Interviewer: The target is uroporphyrin-III C-methyltransferase: MIYIKRIYDKYTPEEGFRVLVERLWPRGISKEKAHIDLWMKDIAPSTELRKWFNHEDEKWEEFVKRYTIELSGNEEIGKLKELVKEHTKVTFVYSARNVEHNSAVALKNIVESIDSHIS

The starting binder is a nanobody: QWQLVESGGGLVQAGGSLRLSCTASGFTISDYLTAWYRQTAGNEREWVAFITNKGYTIYAKSVKGRFTISRDNAKNTVYLQMNSLKPEDTAVYYCATAEILETSREDYHWGQGTPVTVSS

Predicted complex (target, then binder):
């Protein structure tokens, strides 16, 4: 199962394998306090895509489309697929304030659609 | 000052086994993520496995069940035990390290590689 959690929310041990899916390390939190098992910075949207999106909700559907295209050529997706297969719980950790429209939500949707959409 | 040195490559018949070693000098290998990659002629490097600082291991689908990554902290060494070798496993095998939490290959430090040939 894939879960999503904001890094600034309280950590619990029940979150399983915690993967930070941000390109930049989140401000104001140490590696010791983050309880991150793996940082997959290259799975995150490109800097250009992130800047274009700029947290603008009206761009969400186009953002997910462009991110899906980026991931089709991204070698990290294979590593993430194997990680999700090997662990009962995997939590994608993100830093953005928008809990509904962030890159971790997009990534979860894309990974869960892999059996249908990613070739 | 710091180095990664791979060893243990060679020629082996299909169905055979090899153990590759990656020994670090100048730093403590268990502080970092260590990965094995391999490269066949005319292709890009392919991820094989990694081991995190906490000892979590993940394998590529093509090698799962046949290869085992492990670490000996006292020897500052990461191993790749390769069993049930197939001709398609023929490649140059590279050891790489990254910051303990990071998988970005742009930030990897690479060894020089050790060639493995699996004859049919």

Where do they meet?

Designer: All structures and outcomes here are computed predictions, not laboratory measurements. Numbering runs sequentially along each chain, without an antibody scheme. The nanobody's CDR3 loop lies along the target stretch from Leu38 to Asp42 and reaches Glu75 and Glu76. CDR2 and nearby framework residues cover the target helix bearing Lys79, Glu82, Leu83 and Glu86, with CDR2 also meeting Phe17, Asp37 and His87.

Interviewer: In CDR2, Tyr56 rests against target Phe17 and His87. What does threonine in place of Tyr56 do?

Designer: The variant ranks higher and becomes the working design. Threonine keeps Phe17 and gives up His87, while binder Ile58 gains contact with target Glu86. The smaller side chain may let CDR2 settle against the helix.

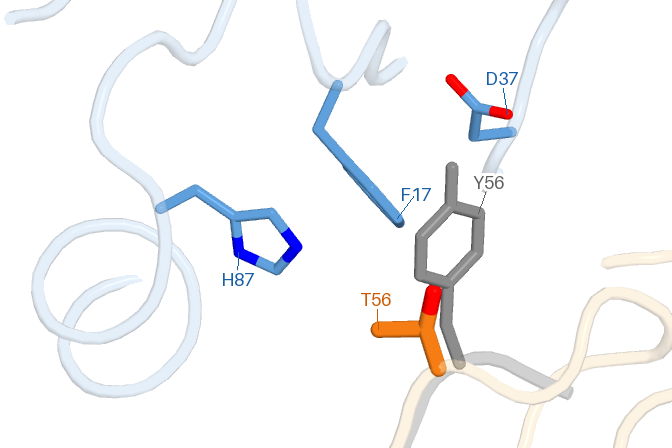
Threonine (orange) in place of Tyr56 (gray), with target Phe17, Asp37 and His87 in blue. Throughout, dashed lines are the polar contacts of just the one model drawn; a bond that most other predictions lack is treated as absent in the text.

Interviewer: And glycine in place of Ile100, a CDR3 residue touching target Lys31 and Trp39?

Designer: It scores above the working design and is carried forward. Glycine makes no steady target contact, but neighboring Leu101 now reaches target Ile36 and Leu38. Removing a branched side chain probably frees the loop to fit differently.

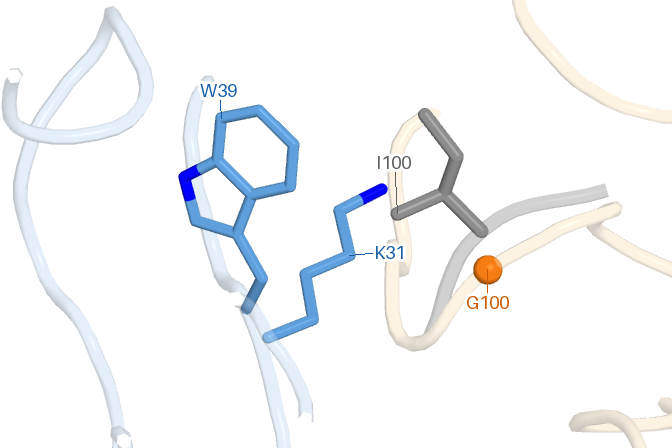
Glycine in place of Ile100, beside target Lys31 and Trp39.

Interviewer: Thr56 touches target Phe17, while Leu101 touches target Ile36 and Leu38 and pairs backbones with Trp39. What about isoleucine in place of Thr56 with phenylalanine in place of Leu101?

Designer: That pair ranks lower. Ile56 keeps Phe17, and Phe101 trades Ile36 for target Lys31, while binder Ile58 loses target Glu86. Added bulk may shift the loops, but neither substitution can be blamed alone.

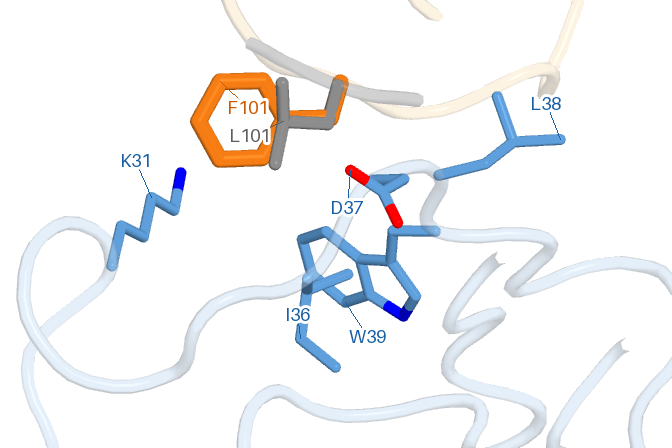
Phenylalanine in place of Leu101, near target Lys31, Ile36, Leu38 and Trp39.

Interviewer: In the working design, Glu102 lies against target Trp39. How does leucine in place of Glu102 fare?

Designer: It ranks about level, so glutamate stays. Leucine touches both Trp39 and target Lys41, but the extra hydrophobic surface brings no evident benefit.

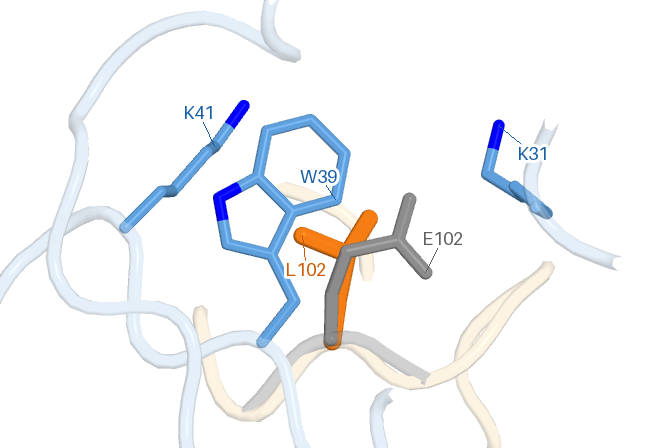
Leucine in place of Glu102, with target Lys31, Trp39 and Lys41.

Interviewer: Thr103 touches target Leu38, hydrogen-bonds to Glu76, and makes backbone hydrogen bonds to Trp39 and Lys79. What happens with isoleucine in place of Thr103?

Designer: It is a poorer predicted binder. Isoleucine contacts target Leu38, Met40 and Lys79 and keeps the Trp39 bond, but the bonds to Glu76 and Lys79 disappear. More nonpolar contact apparently cannot repay the loss of threonine's hydroxyl.

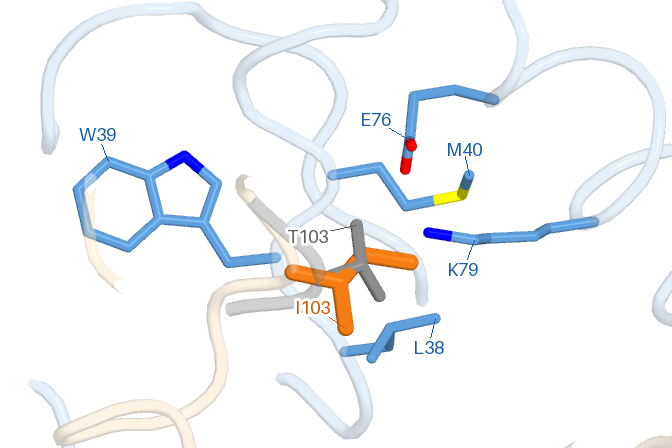
Isoleucine in place of Thr103, among target Leu38, Met40, Glu76 and Lys79.

Interviewer: Next door, Ser104 touches target Lys41 and hydrogen-bonds to Asp42. What about lysine in place of Ser104?

Designer: The variant scores far below the working design. Lysine contacts both residues and even forms a salt bridge with Asp42, so the contacts don't explain the drop. Perhaps a long, positive side chain is hard to accommodate beside Lys41.

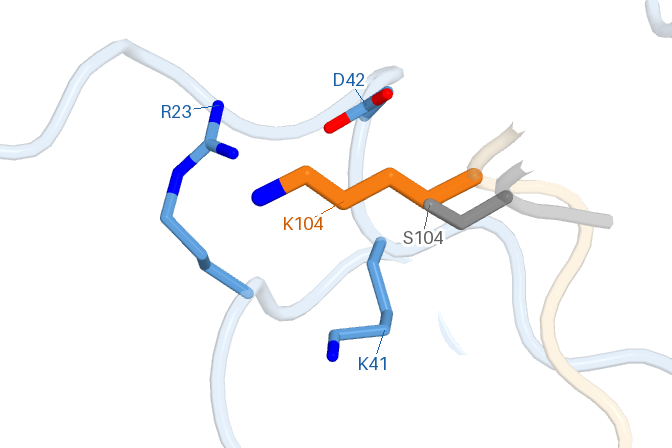
Lysine in place of Ser104, near target Arg23, Lys41 and Asp42.

Interviewer: Back at the residue between target Leu38 and Glu76, how does serine in place of Thr103 compare?

Designer: It ranks lower. Serine preserves the hydrogen bonds to target Trp39, Glu76 and Lys79 but loses the contact with Leu38. That suggests threonine's methyl group matters as well as its hydroxyl.

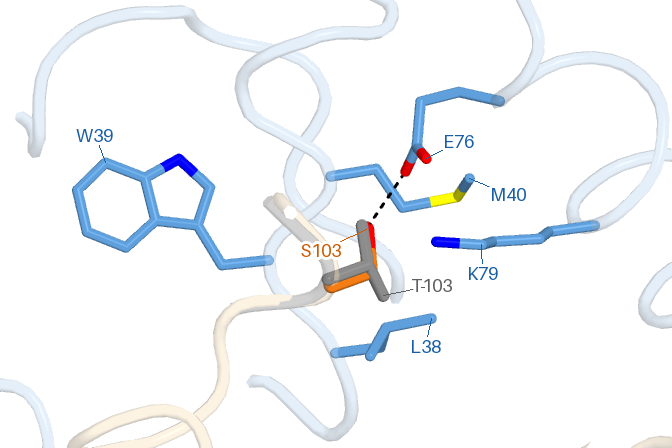
Serine in place of Thr103, with target Leu38, Trp39, Glu76 and Lys79.

Interviewer: Arg105 forms a salt bridge with target Glu75. What comes of isoleucine in place of Arg105?

Designer: It is expected to be a weaker binder. Isoleucine finds no lasting partner, and binder Leu101 slips off target Leu38. Losing the charge pair is the likely cost.

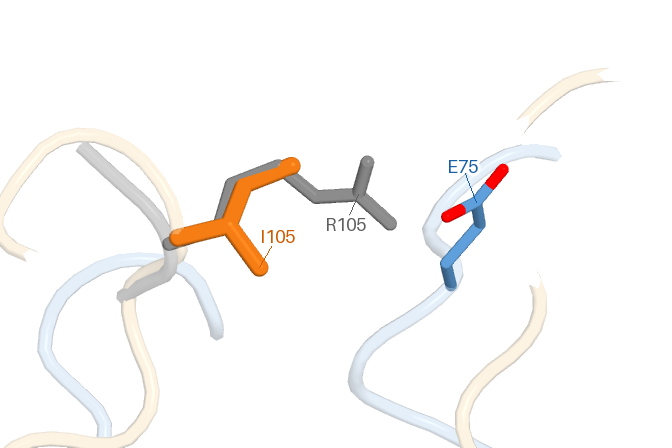
Isoleucine in place of Arg105, with target Glu75.

Interviewer: Ile58 sits on target Glu82, Leu83 and Glu86. Suppose we have leucine in place of Ile58, plus valine in place of Thr103, the partner of target Glu76?

Designer: This variant scores below the working design. Leu58 exchanges Glu86 for target Lys79. Val103 keeps target Leu38 but loses the hydrogen bonds to Glu76 and Lys79. Valine has threonine's shape without its hydroxyl, a plausible cause, though this pair doesn't isolate it.

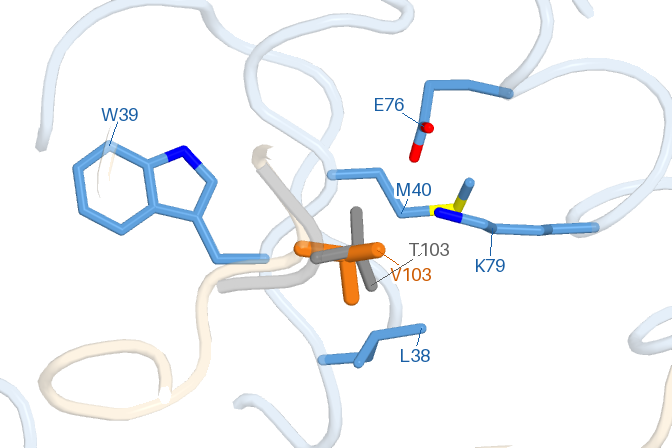
Valine in place of Thr103, among target Leu38, Trp39, Glu76 and Lys79.

Interviewer: What about tyrosine in place of Arg105, at the salt bridge to target Glu75?

Designer: It ranks lower. Tyrosine only grazes target Asp42, and binder Leu101 again loses target Leu38. A large, neutral ring seems unable to stand in for arginine's positive charge.

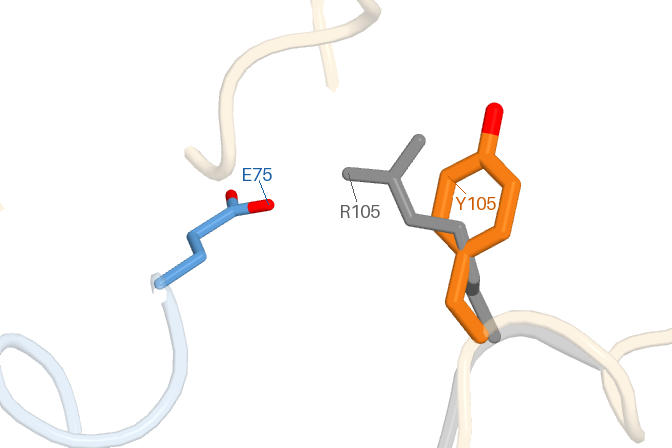
Tyrosine in place of Arg105, with target Glu75.

Interviewer: And tryptophan in place of Ser104, which sits against target Lys41 and bonds to Asp42?

Designer: That is a far poorer predicted binder. Tryptophan leans on target Asp42 and Lys79 without serine's hydrogen bond. Binder Thr103 also loses its bond to Lys79, and Leu101 its contact with target Leu38. The ring probably displaces the loop, and lysine's result likewise suggests limited room.

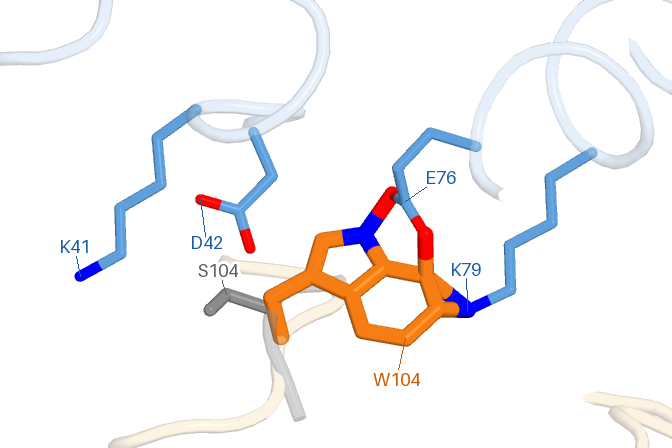
Tryptophan in place of Ser104, near target Lys41, Asp42, Glu76 and Lys79.

Interviewer: Thr56 meets target Phe17, and Ile58 meets target Glu82, Leu83 and Glu86. How about glycine in place of Thr56 with valine in place of Ile58?

Designer: The ranking is essentially unchanged, so neither is kept. Contact with Phe17 fades and Val58 misses Glu86, but the backbones of binder Thr57 and Tyr59 gain hydrogen bonds to target His87 and Glu86, respectively. The gains may offset the losses.

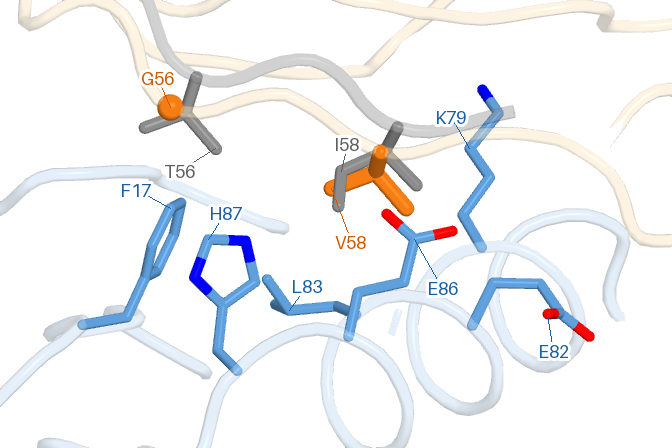
Glycine in place of Thr56 and valine in place of Ile58, with target Phe17, Glu82, Leu83 and Glu86.

Interviewer: Leu101 contacts target Ile36, Leu38 and the Trp39 backbone, and Glu102 also touches Trp39. What about glycine in place of Leu101 with threonine in place of Glu102?

Designer: Together they make a better predicted binder, which becomes the working design. Gly101 merely brushes Leu38 and Trp39, losing the backbone bond. Thr102 rests on target Trp39 and Lys41, and binder Gly100 gains a backbone hydrogen bond to target Lys31. Adjacent glycines may allow a more comfortable turn, though credit here belongs to the pair.

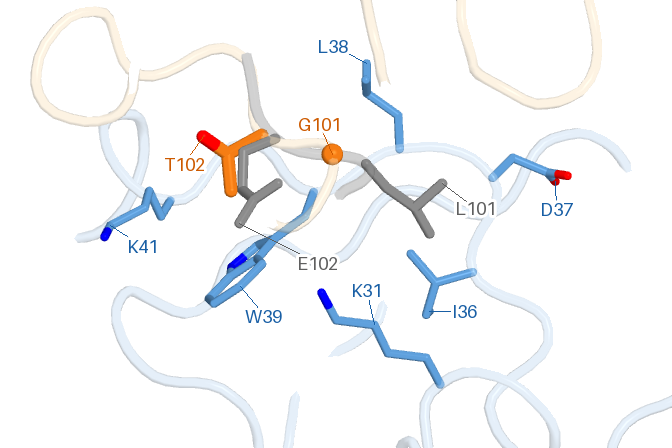
Glycine in place of Leu101 and threonine in place of Glu102, with target Lys31, Leu38, Trp39 and Lys41.

Interviewer: Phe50 in CDR2 lies against target Leu38 and Lys79. What does tryptophan in place of Phe50 do?

Designer: It ranks lower. Tryptophan keeps both partners, but binder Ile58 loses target Glu82 and Glu86, and binder Lys64 loses its salt bridge to Glu82. Despite some new contacts elsewhere, the larger ring may nudge the nanobody away from the helix.

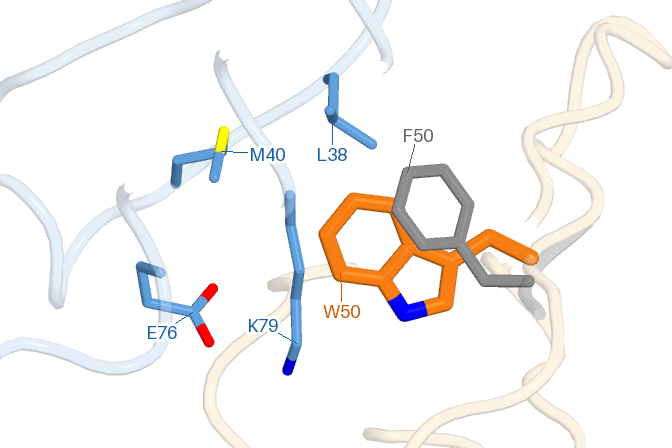
Tryptophan in place of Phe50, among target Leu38, Met40, Glu76 and Lys79.

Interviewer: With Thr102 now on target Trp39 and Lys41, what about aspartate in place of Thr102?

Designer: It scores about the same, and threonine stays. Aspartate leaves Lys41, touches target Leu38 and hydrogen-bonds to the Trp39 backbone. Meanwhile binder Thr103 loses its backbone pairing with Trp39, and Gly100 its bond to target Lys31. It looks like an even exchange.

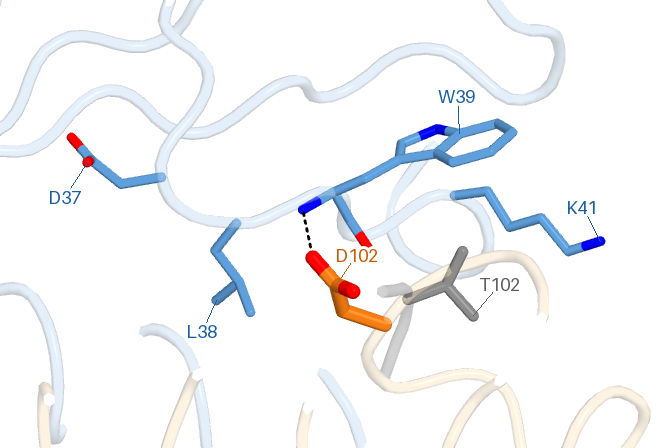
Aspartate in place of Thr102, beside target Leu38, Trp39 and Lys41.

Interviewer: And glutamate in place of Thr102, starting from those same Trp39 and Lys41 contacts on the target?

Designer: That scores below the working design. Glutamate keeps both contacts, but binder Gly100 loses its bond to target Lys31. Aspartate loses it too, but may compensate through its own backbone bonds. This reversal shows that threonine contributes to the predicted fit when position 101 is glycine.

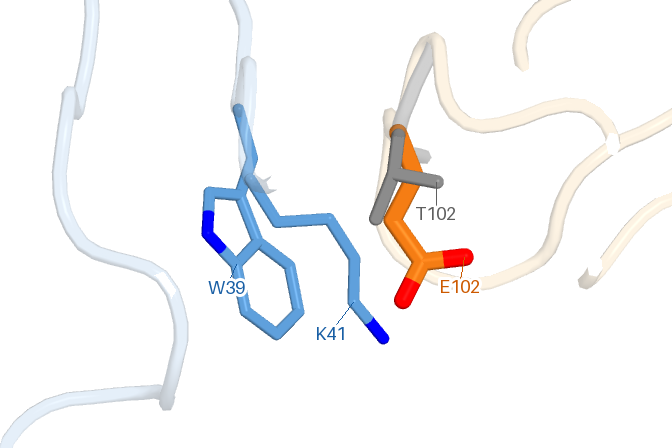
Glutamate in place of Thr102, beside target Trp39 and Lys41.

Interviewer: What about leucine in place of Ile58 by itself, over target Glu82, Leu83 and Glu86?

Designer: It roughly ties, so isoleucine remains. Leucine again swaps Glu86 for target Lys79, which binder Phe50 stops touching, and binder Lys54 gains a bond to the backbone of target Ile36. This tolerance points toward Val103 as the liability in the earlier pair, although the working design has since changed.

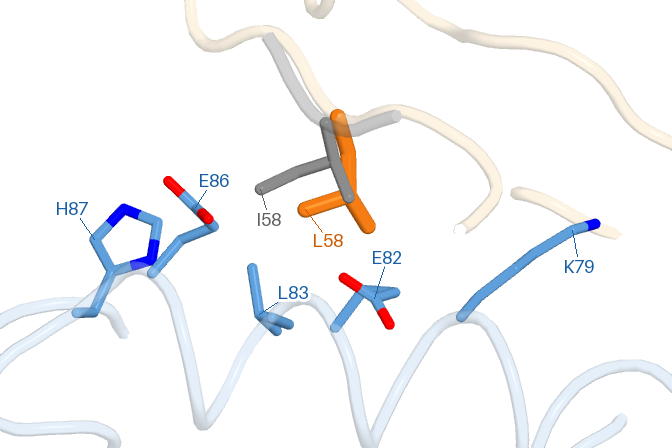
Leucine in place of Ile58, with target Lys79, Glu82, Leu83 and Glu86.

Interviewer: Thr102 touches target Trp39 and Lys41, and binder Asp107 forms a salt bridge with that lysine. How does tyrosine in place of Thr102 fare with tryptophan in place of Asp107?

Designer: The variant is expected to be a much weaker binder. Tyr102 hardly reaches either residue, Trp107 touches Lys41 without pairing its charge, and binder Gly100 loses its bond to target Lys31. Both bulk and the missing salt bridge could contribute, and their effects can't be separated.

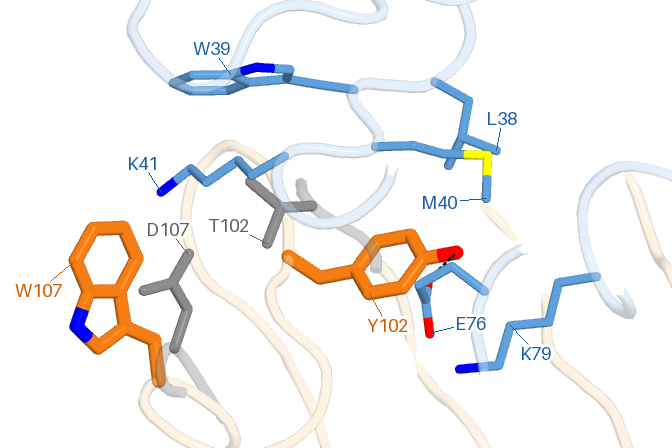
Tyrosine in place of Thr102 and tryptophan in place of Asp107, near target Trp39 and Lys41.

Interviewer: Thr52 only skims target Asp37 and Leu38, while Arg105 pairs with target Glu75. What about histidine in place of each?

Designer: The combination ranks lower. His52 contacts target Phe17 and bonds to the Asp37 backbone, while binder Thr56 moves from Phe17 to target His87. His105 makes only faint contact with target Asp42 and Glu75. The lost salt bridge fits the other results at 105, but His52 may share the cost.

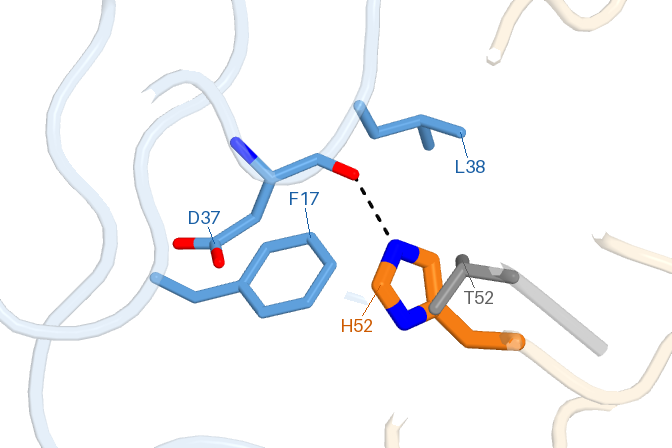
Histidine in place of Thr52, near target Phe17, Asp37 and Leu38.

Interviewer: Which design comes out best overall?

Designer: The one carrying Thr56, Gly100, Gly101 and Thr102. It ranks far higher than the start, and its interface is predicted with confidence. Its sequence is: QWQLVESGGGLVQAGGSLRLSCTASGFTISDYLTAWYRQTAGNEREWVAFITNKGTTIYAKSVKGRFTISRDNAKNTVYLQMNSLKPEDTAVYYCATAEGGTTSREDYHWGQGTPVTVSS

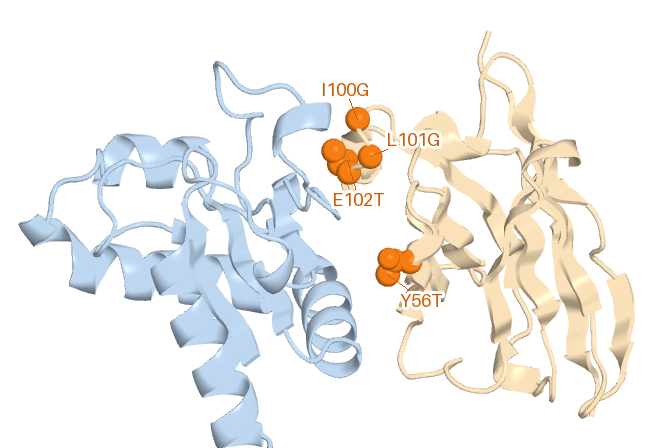
The final complex, with the target pale blue, the binder pale orange and side chains that differ from the start as orange spheres.

Interviewer: So what does this target want from a binder?

Designer: The predictions favor a CDR3 with small, well-placed polar side chains. Threonine at 103 offers a methyl to target Leu38 and a hydroxyl to Glu76 while pairing backbones with Trp39. Serine at 104 bonds to target Asp42, and arginine at 105 supplies the charge for target Glu75. Leading into them, the favored loop has glycines at 100 and 101, then threonine or aspartate at 102. Asp107 pairs with target Lys41, though no variant tests it alone.

In CDR2, they favor phenylalanine at 50, threonine over tyrosine at 56, and isoleucine or leucine at 58 against the target helix. Framework Tyr37, Trp47 and Lys64 also meet that helix, but are never varied.

Above all, the predictions argue against long or bulky residues at 104 and against aromatics at 102 and 107 together. They also disfavor tryptophan at 50, losing the charge at 105, and giving up either the methyl or the hydroxyl at 103.